A tyrosine sits on the helical surface of Csm2, a CRISPR system Cms protein from Bergeyella zoohelcum, with a proline, a methionine and several basic residues nearby. This was the site for a 63-residue minibinder. Every effect reported here comes from a computed assessment of a predicted structure, and nothing was measured.

Target sequence: MSNYNAQKRENFPKGNNAGKSKHNSPKIDFKETYFKTTYQYLNNINEENIELDMIFNAISKFVEIECKSITTTQLRNIYAKIVDCDTVKSLKMLRPNLAYIAAKQKNAKDVVMFLDQLIQDVKDDPKQDVEDNKHLISFKKVMEAIVAYHKFHHNTK

Starting binder: SEREREFRRIFLWLMSKVEDEEDLRIVVDVLKEFGFSNDEIREYLRRYGKEFGVTVEAFERVQ

Folding the sequences together gives this model.
Amino acid sequence: MSNYNAQKRENFPKGNNAGKSKHNSPKIDFKETYFKTTYQYLNNINEENIELDMIFNAISKFVEIECKSITTTQLRNIYAKIVDCDTVKSLKMLRPNLAYIAAKQKNAKDVVMFLDQLIQDVKDDPKQDVEDNKHLISFKKVMEAIVAYHKFHHNTK
Amino acid sequence: SEREREFRRIFLWLMSKVEDEEDLRIVVDVLKEFGFSNDEIREYLRRYGKEFGVTVEAFERVQ
Repeated sequence: MSNYNAQKRENFPKGNNAGKSKHNSPKIDFKETYFKTTYQYLNNINEENIELDMIFNAISKFVEIECKSITTTQLRNIYAKIVDCDTVKSLKMLRPNLAYIAAKQKNAKDVVMFLDQLIQDVKDDPKQDVEDNKHLISFKKVMEAIVAYHKFHHNTK
Repeated sequence: SEREREFRRIFLWLMSKVEDEEDLRIVVDVLKEFGFSNDEIREYLRRYGKEFGVTVEAFERVQ
């Protein structure tokens, strides 16, 4: 098992909501800040040119900085539902479940709303809406990394 | 149908989370946001609501 040195933080991260603020406070856009390269992977664009280390490092940084309040257990419970999805269509049908979780579990709200955004952005190709859909496979691998890095960085019940 | 099976699964899962009236309000709001009509919610509650202790009358109170 490899040990990972804690990364220094030069300033406190701010809590994040997926919504907009009327107070002109800075809001961190998780997609733009952490997930640009990962979206190329999720869309299976330019796969031969994708730098996997950039993706995993960015996911690790996102989880370390932005996912402090959500617990590893909460993330694992969501991941279990995602794993049970056999098609992109069934994955998108989890969105009501995520909306409920975000409404009930305030400590998880910002991260769960971003996971909902990721699900919305998974390509729904009718010809590939089967168990071997590449977009679904890529999404599940990203979710697996999020859970693994959350356990590594935070390990919360 | 397959769509109907998925909607039933969503409804049953959400209702299993209801412990009080506030939970029911949240669940009803989520169901409506995702395309359930009031008549559909009433019908699903008539069919399945006893299992969760949720009545059509309780639904009417939270609207």

Each variant was built on and compared with the best design so far, called the parent.

## L14I

The first replacement was L14I, in binder helix 1. Its earlier contacts were unknown, since the starting design could not be placed reliably on the target. The change was predicted to be neutral. The variant was no easier to place, and the parent stayed.

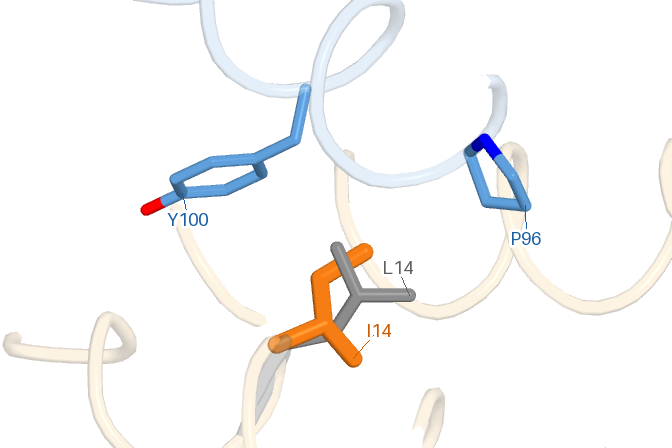
L14I near target P96 and Y100, with the old binder laid onto the new pose; in close-ups the old side chain is gray, the new one orange and target residues blue. Dashes in these pictures mark polar contacts in a single prediction; the description keeps to bonds found in a majority of the models.

## R9Q

R9Q changed another helix 1 residue with no assignable contacts. This variant ranked better and became the parent. The binder now had a defined pose, with Q9 grazing target M93. So light a contact hardly explained the gain, but removing a positive charge may have eased the approach to a basic surface.

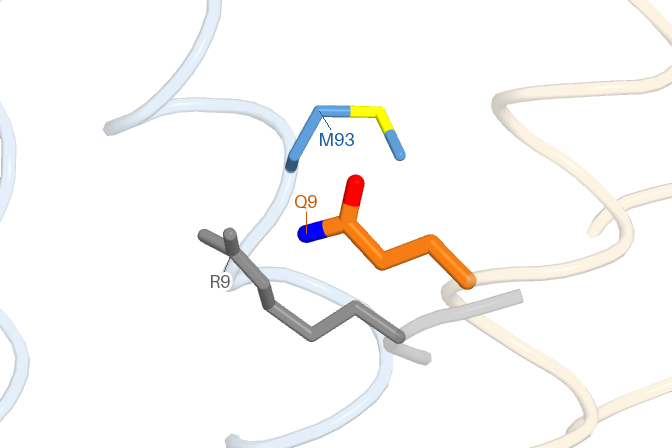
R9Q beside target M93.

## K17L and E33R

K17L replaced a helix 1 lysine lying against target Y100, and E33R a helix 2 glutamate that brushed target A99. Together they were predicted to diminish binding. L17 still lay against Y100, while R33 lightly touched target F12, P13 and A99. Binder L14 gained contact with target P96, and binder W13 lost Y100. The pairing left the cause unresolved.

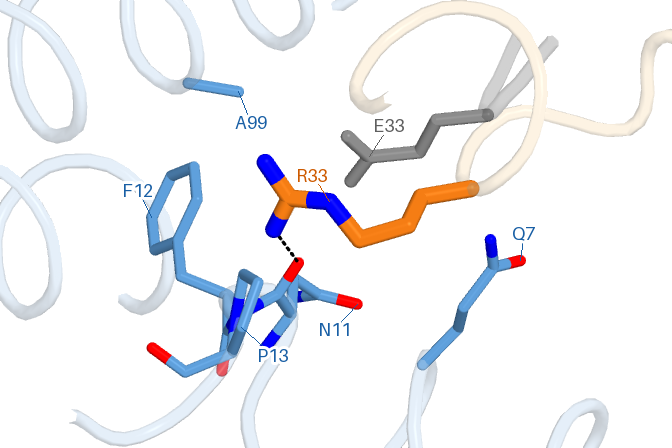
E33R with target Q7, N11, F12, P13 and A99.

## D23G and F34V

In helix 2, D23G removed a salt bridge to target K104, and F34V a ring resting on target R95 and P96. Predicted affinity decreased sharply. No reliable pose remained. Either lost contact could have been responsible, as could glycine's tendency to loosen a helix.

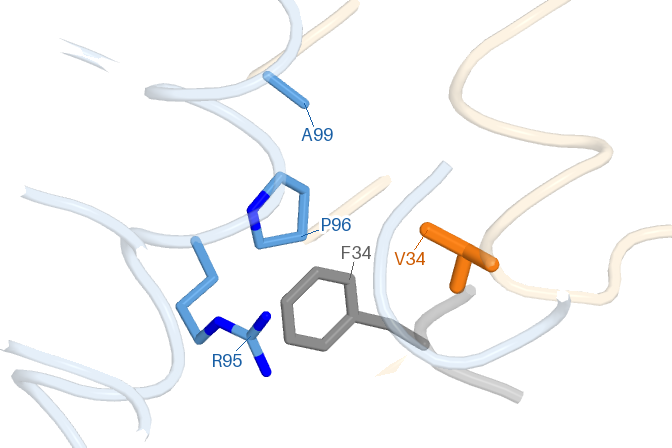
F34V with target R95, P96 and A99.

## K17L

K17L was then made alone, again replacing the lysine against target Y100. The calculation disfavored it. The pose shifted, and L17 packed against Y100 with a backbone hydrogen bond to it. Once more binder L14 gained target P96 while binder W13 lost Y100. Leucine suits an aromatic neighbor, so the cost may have come from the rearrangement.

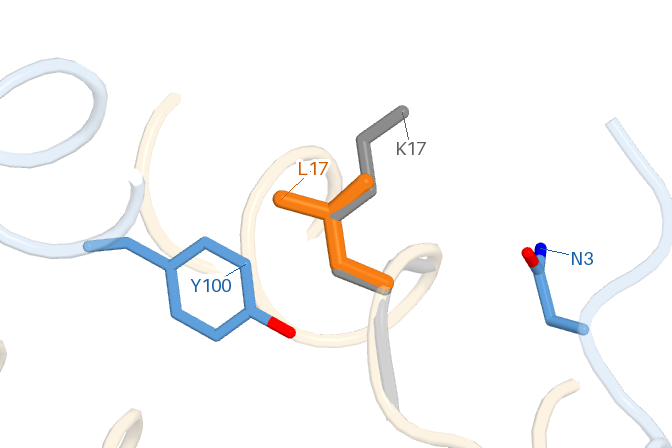
K17L with target N3 and Y100, the old binder laid onto the new pose.

## D23Y

D23Y put a tyrosine in place of the aspartate paired with target K104. The variant ranked far worse. It could not be docked with confidence, which suggested that this position needed the negative charge, had no room for a ring, or both.

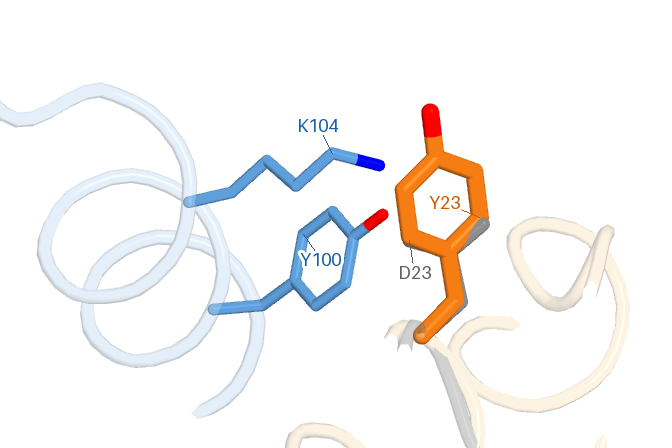
D23Y with target Y100 and K104, the variant laid onto the parent's pose.

## L14R

Binder L14, which lay against target Y100, became arginine in L14R. This was predicted to be strongly deleterious, and the pose became uncertain. A long, charged side chain was probably hard to accommodate in a nonpolar contact on an already basic target.

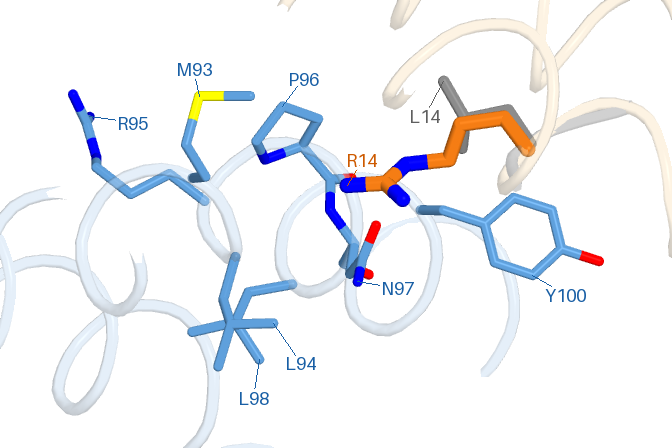
L14R with target residues M93 through L98 and Y100, the variant laid onto the parent's pose.

## E33I

E33I replaced the glutamate that only skimmed target A99. Predicted affinity decreased, and the binder lost its defined placement. That faint contact did not explain the result, although the glutamate may have helped through general attraction to the basic site.

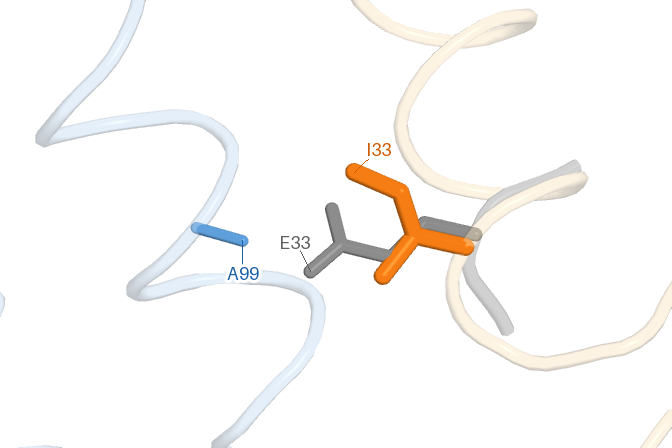
E33I beside target A99.

## E2A and F34Y

E2A removed a helix 1 salt bridge to target K89, while F34Y added a hydroxyl to the ring on target R95 and P96. The pair ranked worse. A2 made no lasting contact, and Y34 kept only P96. Binder I10 also lost target M93, and binder W13 lost target Y100. Both ends of the interface seemed to loosen, but neither replacement could be singled out.

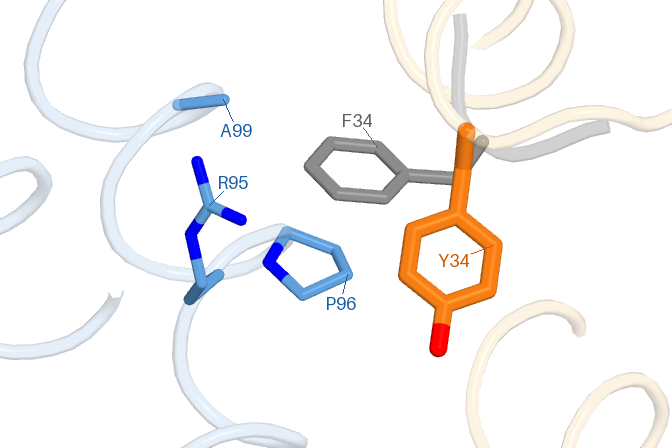
F34Y with target R95, P96 and A99.

## E2M and I26Q

E2M replaced the same partner of target K89, and I26Q a helix 2 isoleucine packed against target Y100 and K104. The calculation strongly disfavored the combination and found no dependable pose. A charge pair and a nonpolar contact had been given up together, and either might have mattered.

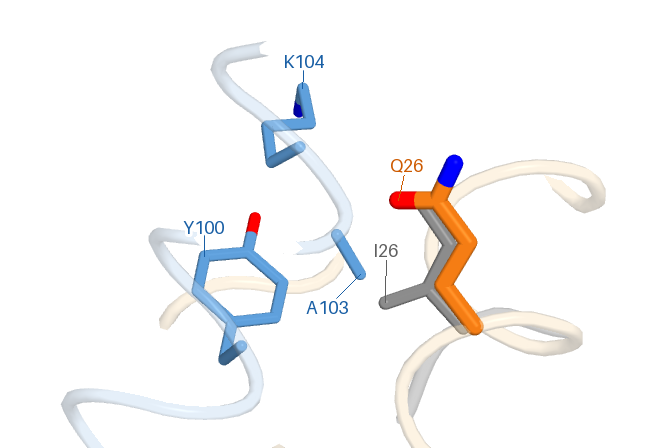
I26Q with target Y100, A103 and K104, the variant laid onto the parent's pose.

## F34K

F34K exchanged the ring on target R95 and P96 for lysine. It was predicted to diminish binding greatly, and left the binder's position unresolved. Phenylalanine can lie flat against proline and the stalk of arginine, whereas lysine offered less nonpolar surface and a charge that R95 would probably repel.

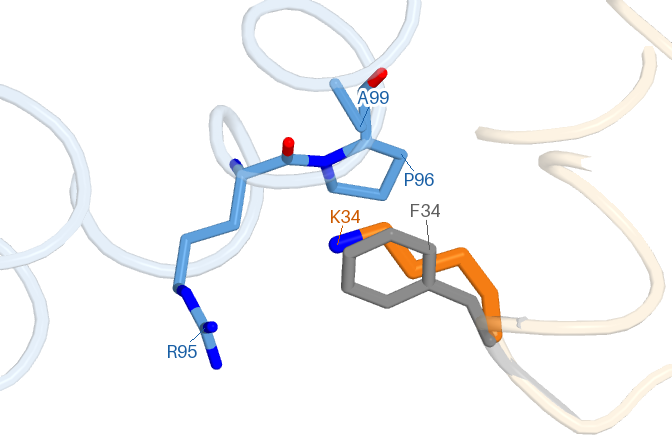
F34K with target R95, P96 and A99, the variant laid onto the parent's pose.

## E6T and F34L

Binder E6, in helix 1, formed a salt bridge with target K89 and leaned on target M93. E6T was combined with F34L, at the contact with target R95 and P96. This variant ranked far worse, with no credible pose. Threonine lacked the charge and leucine the flat ring, so the loss could have come from either.

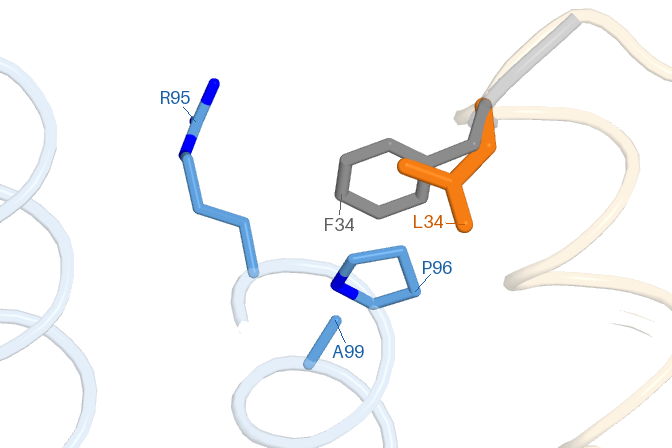
F34L with target R95, P96 and A99, the variant laid onto the parent's pose.

## E6D and K17L

E6D shortened the acid touching target K89 and M93, and K17L again replaced the lysine on target Y100. The pair was predicted to boost binding and became the parent. D6 kept both contacts, and L17 lay against Y100. Binder L14 moved from Y100 to target P96, and binder W13 lost Y100.

Because K17L alone had ranked worse, E6D evidently made the difference in this background, though it was never tried by itself. The shorter acid may have held K89 at a spacing that suited the leucine's packing.

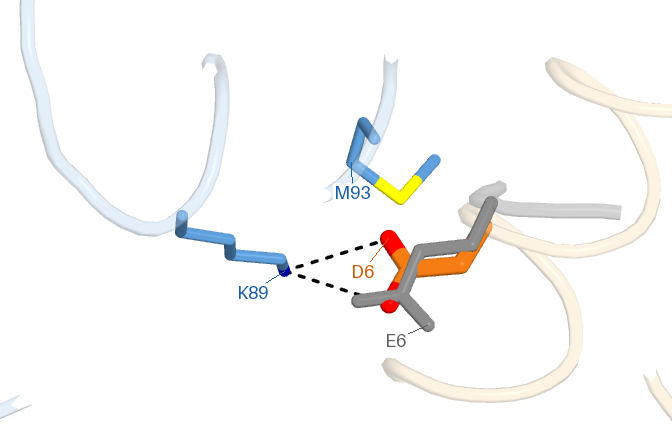
E6D with target K89 and M93.

## I10T and F34Y

I10T replaced a helix 1 isoleucine packed on target M93 and P96, alongside F34Y at the contact with target R95 and P96. Predicted affinity fell steeply, and no trustworthy pose emerged. Both changes put hydroxyls into nonpolar contacts around P96, a plausible cost that could not be divided between them.

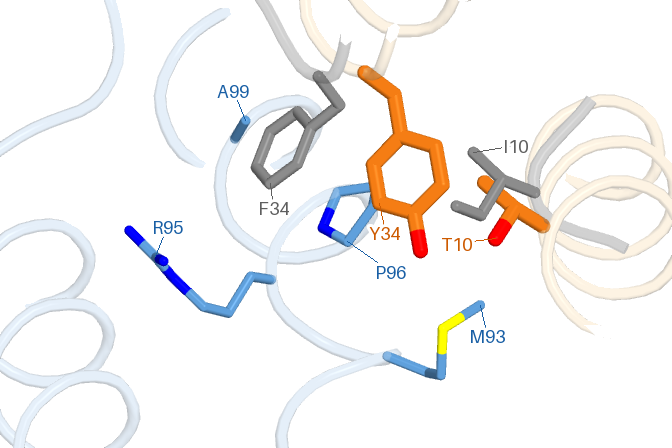
F34Y and I10T with target M93, R95, P96 and A99.

## W13Q

In this parent, W13 of helix 1 only grazed target M93 and N97. W13Q was predicted to be beneficial and was carried forward. Glutamine touched the same residues just as lightly, so the contacts offered no explanation. Perhaps a smaller, polar side chain suited a position where the large ring had little to pack against.

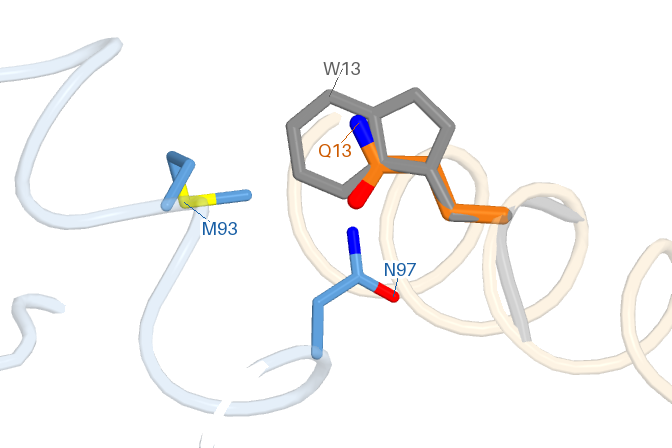
W13Q with target M93 and N97, the old binder laid onto the new pose.

## V27L

V27L enlarged a helix 2 valine lying against target Y100. The calculation disfavored it heavily. L27 still touched Y100, binder L14 regained contact with it, and the backbone of binder L17 hydrogen-bonded to it. Binder D23 gained packing against target K104 but lost its own hydrogen bond to Y100. The extra bulk probably disturbed the fit around the tyrosine, and the added contacts did not compensate.

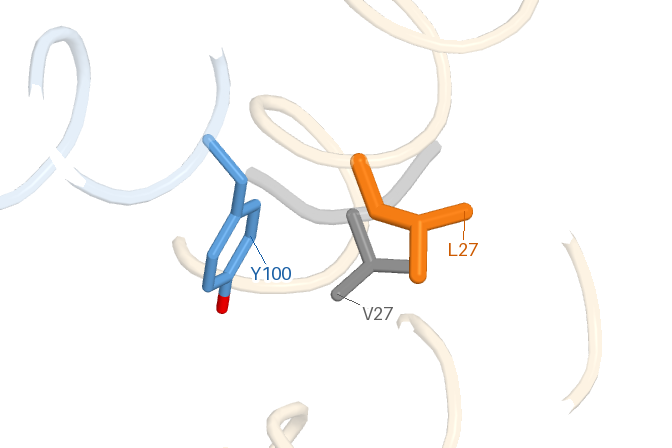
V27L beside target Y100.

## S37T

S37T altered a binder loop residue that had no persistent contact with the target. Predicted affinity was essentially unchanged, and the parent stayed. Threonine made no steady contact either, as suited a mild change away from the interface.

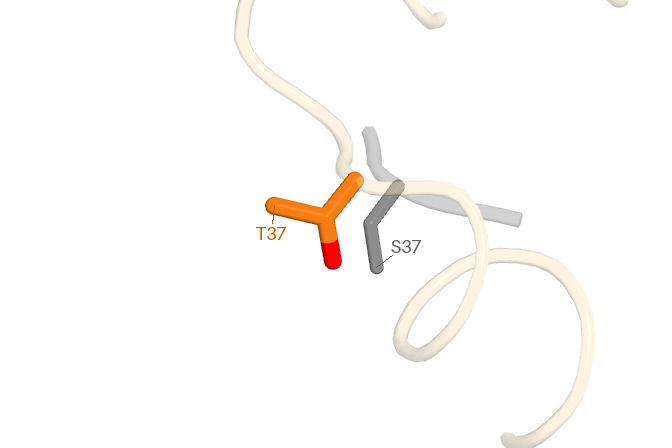
S37T, with no target residue close enough to be drawn.

## What the target wants

The best design carried E6D, R9Q, W13Q and K17L. It ranked far better than the start and had a confidently predicted interface.

Final binder: SERERDFRQIFLQLMSLVEDEEDLRIVVDVLKEFGFSNDEIREYLRRYGKEFGVTVEAFERVQ

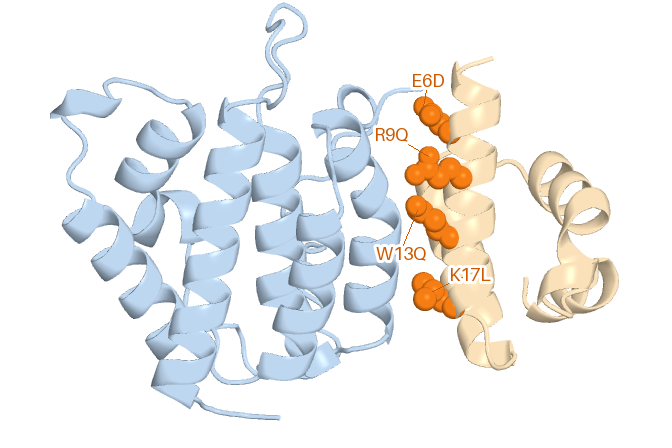
The final complex, with the target pale blue, the binder pale orange and side chains that differ from the start as orange spheres.

The predictions favored a nonpolar center flanked by acids. Binder I10, L14, V30 and F34 gathered around target P96, with I10 also reaching M93, V30 reaching A99 and F34 reaching R95. Binder L17, I26 and V27 packed against target Y100. At one end, binder E2 and D6 paired with target K89. At the other, binder D23 paired with target K104 and hydrogen-bonded to Y100.

Near target M93, the calculation preferred glutamine at binder positions 9 and 13. It favored leucine at 17 only together with aspartate at 6. Phenylalanine looked the safest choice at 34, although only lysine was tested there alone. The case for retaining binder E2, I10 and I26 rested on their contacts and on paired replacements.

The predictions argued against positive charges at binder positions 14 and 34, against trading the acids at 23 and 33 for bulky uncharged residues, and against enlarging V27 beside the target's tyrosine.